Biochemist: The target is a putative fimbrial usher protein from Citrobacter: MFETFSGRNYLVNAVIPGNIAPPVGAIVRDAKGRNQGLVGLHGALYASGVEDNSRLEVRWGSHTNEHCFIQMPDNHHQPVKKIGYTQITAQCVGS

The starting minibinder is: NKEKVKKLLRALAILIELGEDLVEKYEGEDDDSVRELKSFTEAIRFIFFKIVEEFREDSSEEFYREAIKALRTYIKELRKIIDKFLKKKKQ

Predicted structure:
Amino acid sequence: MFETFSGRNYLVNAVIPGNIAPPVGAIVRDAKGRNQGLVGLHGALYASGVEDNSRLEVRWGSHTNEHCFIQMPDNHHQPVKKIGYTQITAQCVGS
Amino acid sequence: NKEKVKKLLRALAILIELGEDLVEKYEGEDDDSVRELKSFTEAIRFIFFKIVEEFREDSSEEFYREAIKALRTYIKELRKIIDKFLKKKKQ
Repeated sequence: MFETFSGRNYLVNAVIPGNIAPPVGAIVRDAKGRNQGLVGLHGALYASGVEDNSRLEVRWGSHTNEHCFIQMPDNHHQPVKKIGYTQITAQCVGS
Repeated sequence: NKEKVKKLLRALAILIELGEDLVEKYEGEDDDSVRELKSFTEAIRFIFFKIVEEFREDSSEEFYREAIKALRTYIKELRKIIDKFLKKKKQ
């Protein structure tokens, strides 16, 4: 069995319950706690090196209500883009 | 405000170049700190170009104010990650 990829780059339009995007500068981390991205202007979330089916944490503070999680899709049927970002819309949920 | 956006874009560009140079220099080590710096720098680089693109499209004063706040945040966060990386590699 061989390692299949180095991860994918996503532009995520993330929606938090209550119709508010995560704030500018919120930090995106993977399950290992590695920083993978952050929130840009207009509520867009940019993440690089994302593994298929991974769950990303978006955090903007230390309190339990200052984070949310995004379930990333499984795109193993599509080649990894070397340039640019795949754009998706996803819910960012508190648990 | 337009001139302040230009100044902050230039400052952020310098930090992005530094992050990219560090990733290239340490790429052979293939550890979590290099992967983290690479991912974070790439994400900020993409955000940087989206801001430049919007800036060139005759943007409003509201855009300039929002961009100033955002760019200051990105500069701060990228500096933190670079500093964290360098401390790890110096030990």

All structures and binding outcomes here are computed, with no laboratory measurement behind them. What does E36M do in the binder's second helix?

Structural biologist: It is predicted to be severely damaging. Glu36 lies against target Arg34 and Asn35 and hydrogen-bonds to Asn35, including its backbone. With methionine, no reliable binding arrangement emerges, perhaps because this polar patch needs a hydrogen-bonding partner.

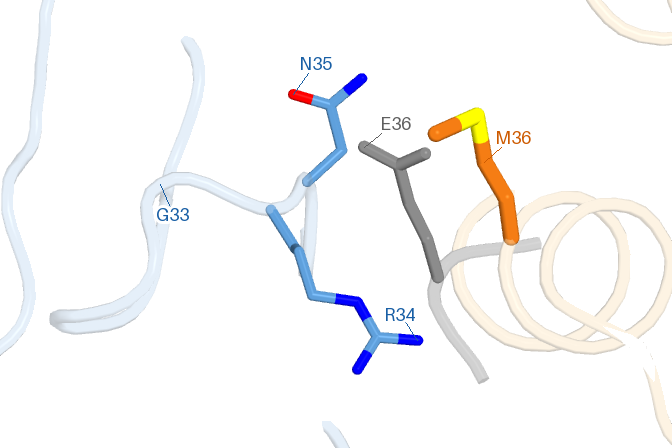
E36M is shown beside target Gly33, Arg34 and Asn35, with the old side chain gray, the new one orange and target residues blue. Only one of the repeated predictions is pictured each time, with dashes for its possible hydrogen bonds; the text follows the consensus of the predictions, so the two can differ.

Biochemist: What about A70L, in the third helix?

Structural biologist: That variant is less likely to bind, by the model. Leucine keeps alanine's contact with target Leu41 and adds Val24 and Gly40, but binder Ser39 loses target Ser48, and binder Ala43 loses target Tyr46. The extra bulk may displace the neighboring helix.

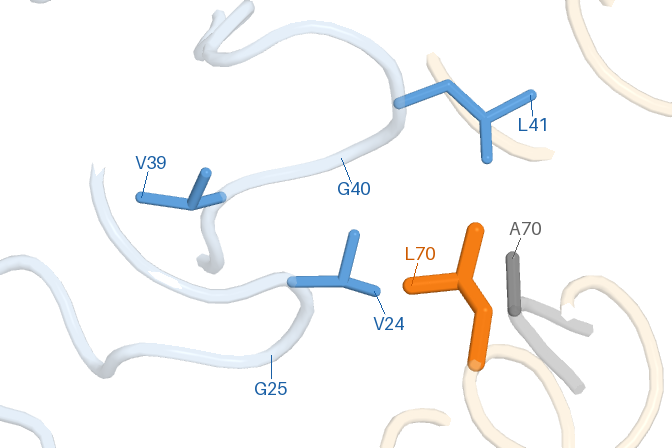
A70L is shown with target Val24, Gly40 and Leu41.

Biochemist: And Y74M, a turn along that helix?

Structural biologist: It is expected to enhance affinity greatly, and this variant becomes the parent for further substitutions. Methionine stays against target Leu38 but gives up tyrosine's hydrogen bond to the Val39 backbone. The binder shifts, trading some contacts: its Glu42 now hydrogen-bonds to target Ser48, and its Phe46 reaches target Leu11. A slimmer, flexible side chain may let the whole face settle better.

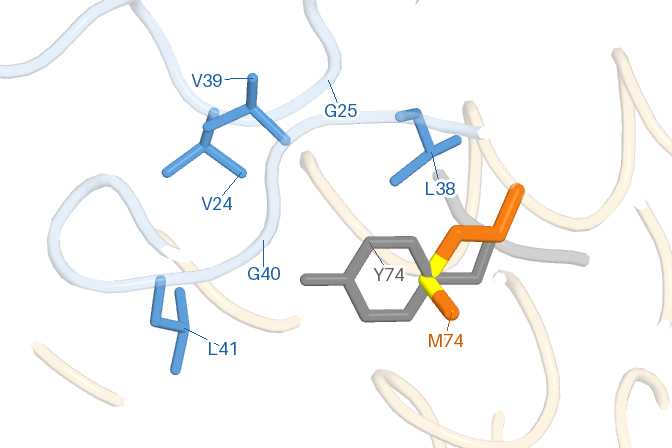
Y74M is shown with target Leu38, Val39 and Gly40.

Biochemist: How does F63V fare, earlier in the same helix?

Structural biologist: It is predicted to be damaging. Phe63 rests on target Leu41, whereas valine makes no lasting contact, probably being too short. Binder Glu54 now meets that leucine, but apparently cannot replace a hydrophobic ring.

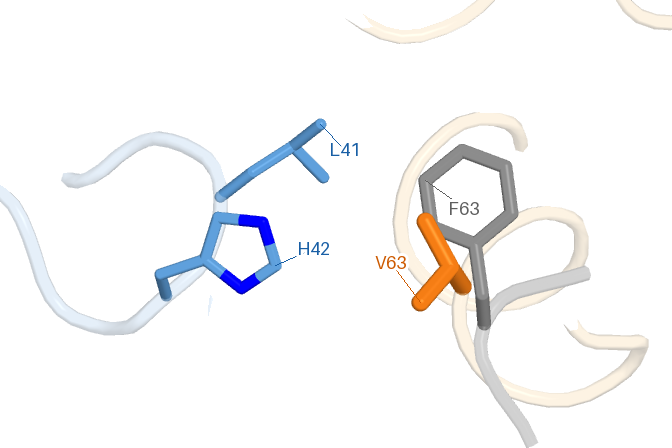
F63V is shown with target Leu41 and His42.

Biochemist: What if A43D and E54L come together in the second helix?

Structural biologist: Binding becomes far less likely, by the model, and no dependable placement is found. In the parent, Ala43 touches target Tyr46 and Glu54 hydrogen-bonds to target His42. Burying a charge or losing that bond could each be responsible.

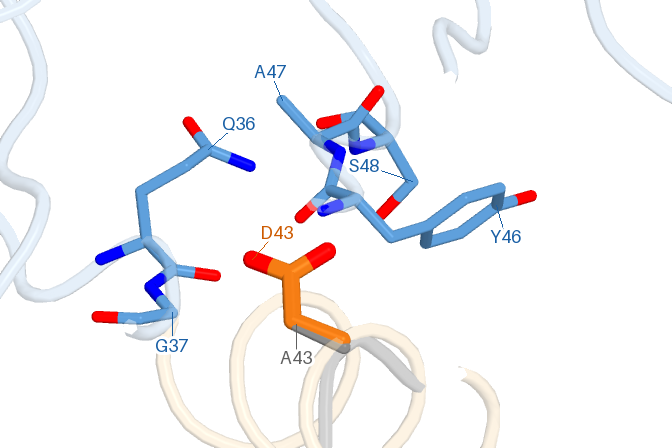
A43D, laid onto the parent's pose, is shown with target Gly37, Tyr46 and Ser48.

Biochemist: What does T73I do in the third helix?

Structural biologist: It is predicted to be advantageous and is carried forward. Both side chains contact target Gly25, but nonpolar isoleucine may cover the exposed backbone there better. Elsewhere, binder Glu36 gains contact with target Arg34, and binder Lys38 with target Phe5.

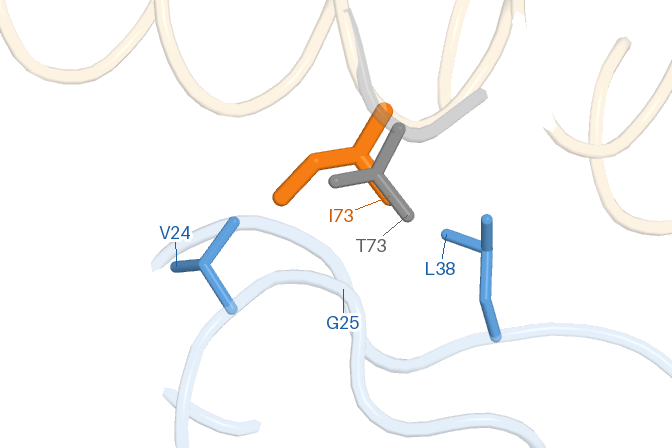
T73I is shown with target Val24, Gly25 and Leu38.

Biochemist: And D30T, in a binder loop?

Structural biologist: It is predicted to be tolerated, with no clear gain, so the parent stays. Aspartate has no stable partner, while threonine meets target Thr4. That peripheral contact seems to add little.

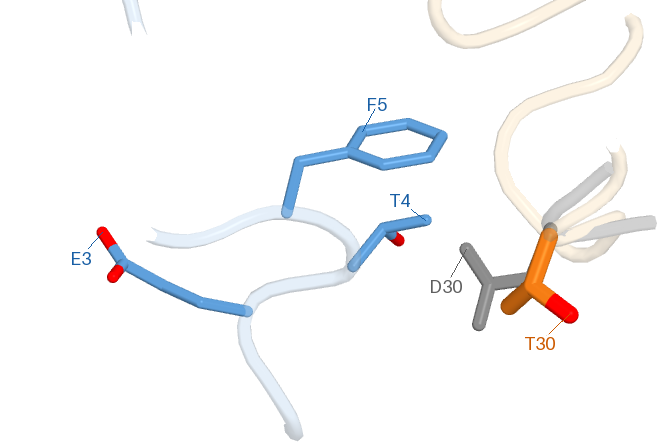
D30T is shown with target Glu3, Thr4 and Phe5.

Biochemist: What follows from F40Y, in the second helix?

Structural biologist: Affinity is expected to fall sharply. Phe40 lies over target Asn35 and Gly37. Tyrosine also reaches Gln36 and Leu38, but binder Asp32 and Glu36 stop resting against target Arg34. The added hydroxyl may not fit without disturbing those neighbors.

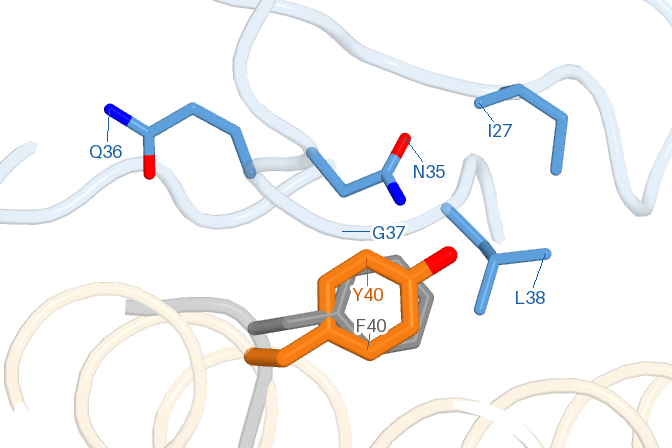
F40Y is shown with target Ile27, Asn35, Gly37 and Leu38.

Biochemist: How about S39N with K50L, both in that helix?

Structural biologist: The pair is expected to enhance affinity, giving a new parent. Ser39 only grazes target Gln36 and Ser48, while asparagine sits against Ser48. Leu50 brushes target Ala44, where lysine had no consistent contact. Binder Phe40, Ala43 and Ile47 gain target Ile27, Gly37 and Leu38, respectively, though binder Glu36 loses a hydrogen bond to target Asn35. Closer packing may explain the gain, but neither substitution can be credited alone.

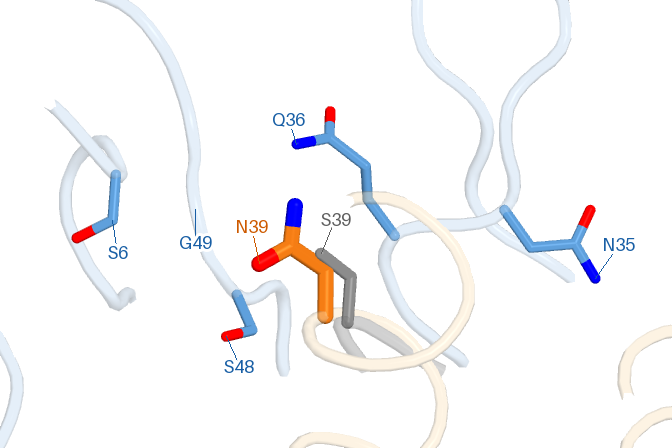
S39N is shown with target Gln36, Ser48 and Gly49.

Biochemist: What does I47H do, between those positions?

Structural biologist: The model finds it about as likely to bind as the parent, which keeps isoleucine. Ile47 contacts target Leu38, Gly40 and Tyr46. Histidine exchanges Tyr46 for Ala44 and hydrogen-bonds to the Leu38 backbone, which may offset the cost of burying a polar ring.

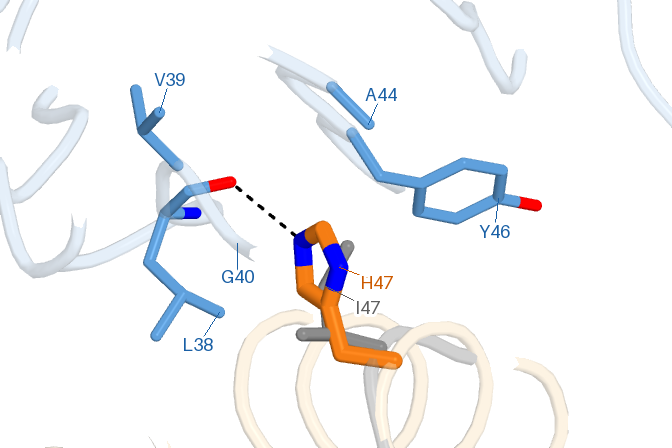
I47H is shown with target Leu38, Gly40, Ala44 and Tyr46.

Biochemist: And I51R, a turn further on?

Structural biologist: That is predicted to be highly damaging. Both residues contact target Leu41, but a charged group is probably a poor neighbor for leucine. Farther away, binder Phe40, Glu42 and Ala43 lose their respective contacts with target Ile27, Ser48 and Gly37.

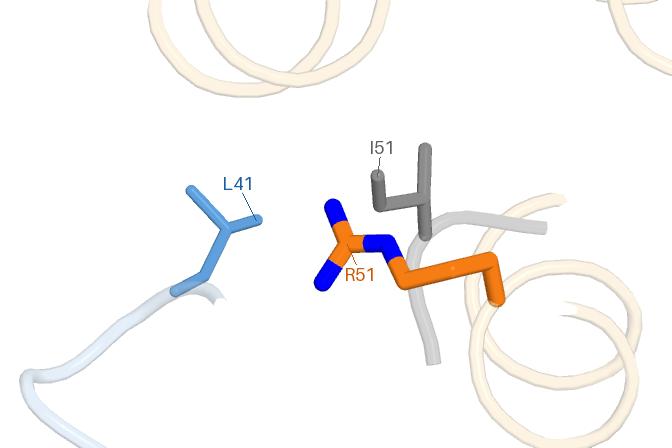
I51R is shown with target Leu41.

Biochemist: What happens with E36N in the second helix?

Structural biologist: It is expected to reduce affinity. Asparagine keeps the hydrogen bond to the target Asn35 backbone but loses glutamate's packing against Arg34 and Asn35. Taken with E36M, this suggests that the site needs both reach and polarity, plausibly a negative charge near the arginine.

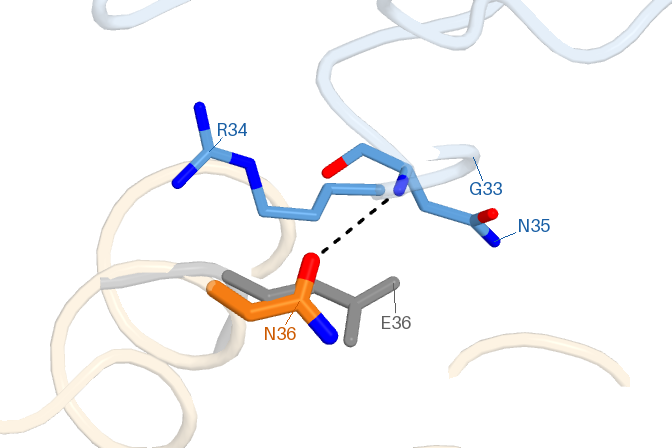
E36N is shown with target Gly33, Arg34 and Asn35.

Biochemist: How does F40W compare with the parent?

Structural biologist: It is much less likely to bind, by the model. Tryptophan retains target Ile27, Asn35 and Gly37 and adds Leu38. However, binder Asp32 and Glu36 lose their packing against target Arg34, and the Asp32 salt bridge to it breaks. As with tyrosine, a larger side chain seems to unsettle the adjacent charged patch.

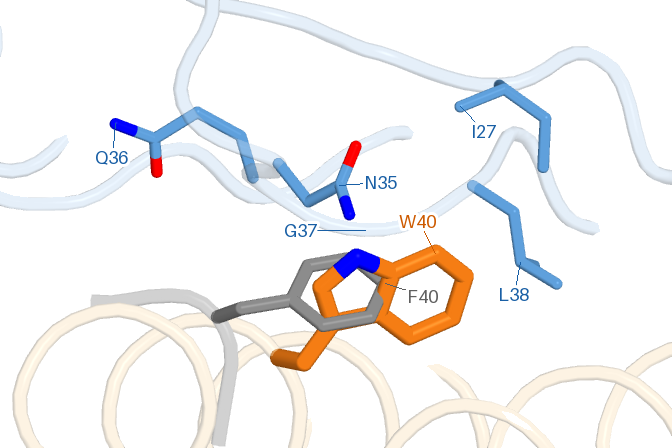
F40W is shown with target Ile27, Asn35, Gly37 and Leu38.

Biochemist: What about A43L with F46H, also in the second helix?

Structural biologist: Together they are predicted to be very damaging, leaving no convincing bound arrangement. Ala43 sits against target Gly37, and Phe46 among target Leu11, Tyr46 and Tyr85. Leucine may crowd a tight spot, or histidine may be too polar for that cluster; this variant cannot separate the two.

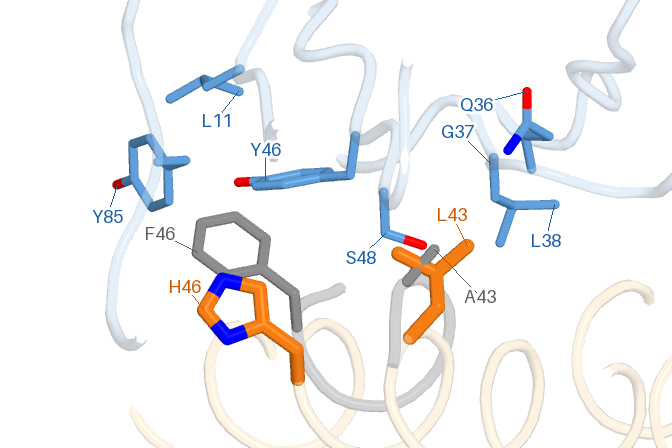
A43L and F46H are shown with target Leu11, Gly37, Tyr46 and Tyr85.

Biochemist: And F46A, paired with I81M in the third helix?

Structural biologist: The expected result is reduced affinity. Alanine still touches target Tyr46 and Tyr85 but loses Leu11, while Met81, like isoleucine, contacts target Asn35. Removing the ring is a plausible cause, though methionine may contribute.

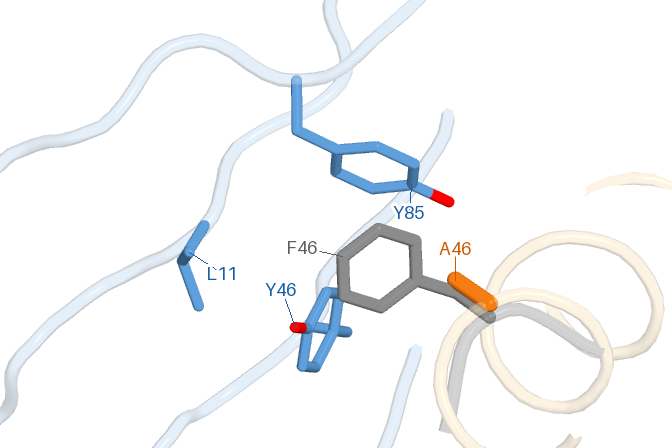
F46A is shown with target Leu11, Tyr46 and Tyr85.

Biochemist: What of L50E in the second helix with E66G in the third?

Structural biologist: This variant is less likely to bind, by the model. Position 50 goes from skimming target Ala44 to lying against Tyr46. Glu66 lightly touches target Val24 and Leu41, and glycine keeps only the latter. A charge on a largely nonpolar surface could hurt, as could glycine's tendency to loosen helices.

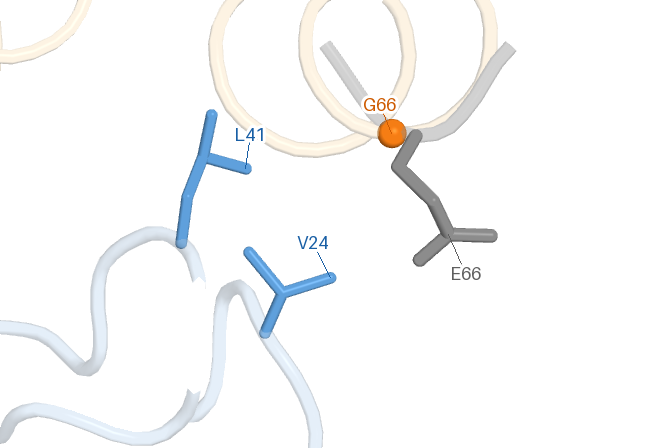
E66G is shown with target Val24 and Leu41.

Biochemist: How does E77M fare in the third helix?

Structural biologist: It is predicted to be damaging. Both side chains contact target Ile27, so the local contacts do not explain why. Elsewhere, some contacts form, while binder Phe40, Glu42 and Ala43 lose the same ones as with I51R.

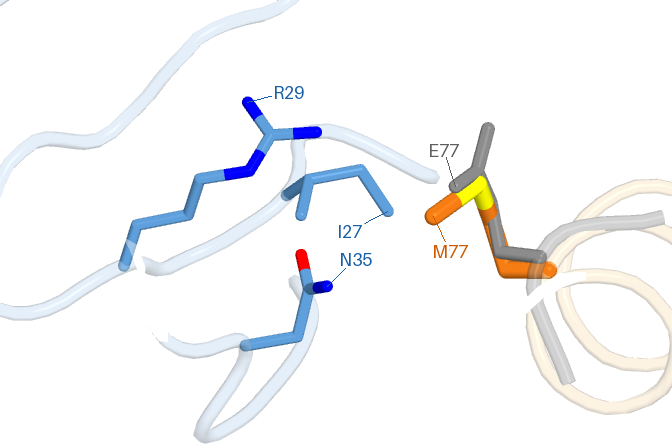
E77M is shown with target Ile27, Arg29 and Asn35.

Biochemist: And D30Y, in the loop?

Structural biologist: Predicted affinity is essentially unchanged, and the substitution is not kept. In this parent Asp30 just grazes target Thr4, and tyrosine finds no regular partner. As with threonine, the position seems to matter little.

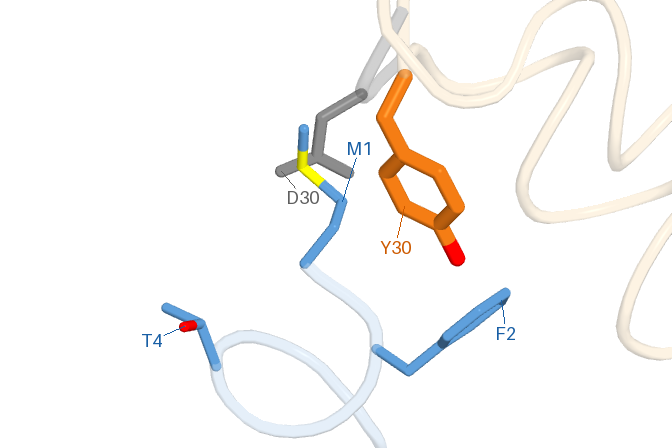
D30Y is shown with target Met1, Phe2 and Thr4.

Biochemist: Which design comes out best overall?

Structural biologist: The one carrying Y74M, T73I, S39N and K50L. By the model, it is far more likely to bind than the starting design, and its interface is confidently predicted. Its sequence is: NKEKVKKLLRALAILIELGEDLVEKYEGEDDDSVRELKNFTEAIRFIFFLIVEEFREDSSEEFYREAIKALRIMIKELRKIIDKFLKKKKQ

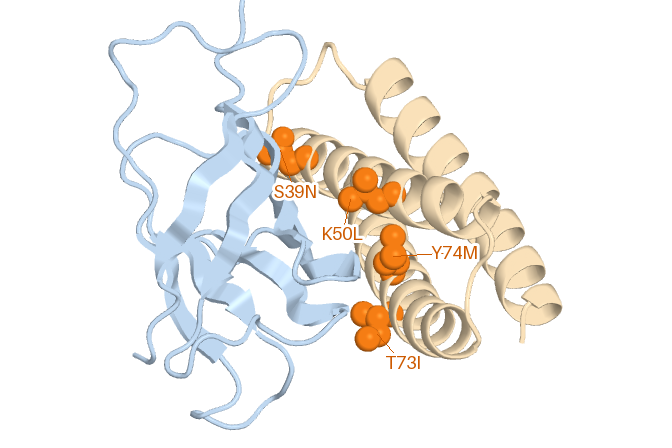
The final complex is shown with the target pale blue, the binder pale orange and the side chains that differ from the start as orange spheres.

Biochemist: So what does this target want from a binder?

Structural biologist: The predictions favor a closely fitted hydrophobic face with polar edges. On the binder's second helix, that means Phe40 over target Ile27, Asn35 and Gly37, and Ile51 against target Leu41, while position 47 accepts isoleucine or histidine. A small Ala43 and an aromatic Phe46 also seem preferred, as do Asn39 and Leu50, though that evidence comes from paired substitutions. On the third helix, the predictions favor a large Phe63 at target Leu41, a small Ala70, nonpolar Ile73 at target Gly25 and flexible Met74 at target Leu38.

At the edges, they favor acidic Asp32 and Glu36 beside target Arg34, and glutamate over methionine at position 77. Binder Glu42 and Glu54 supply hydrogen bonds to target Ser48 and His42. The predictions argue against enlarging positions 40 or 70, shortening 36 or 63, or putting arginine at 51. A side chain that touches more of the target can still lower predicted affinity when contacts elsewhere are lost.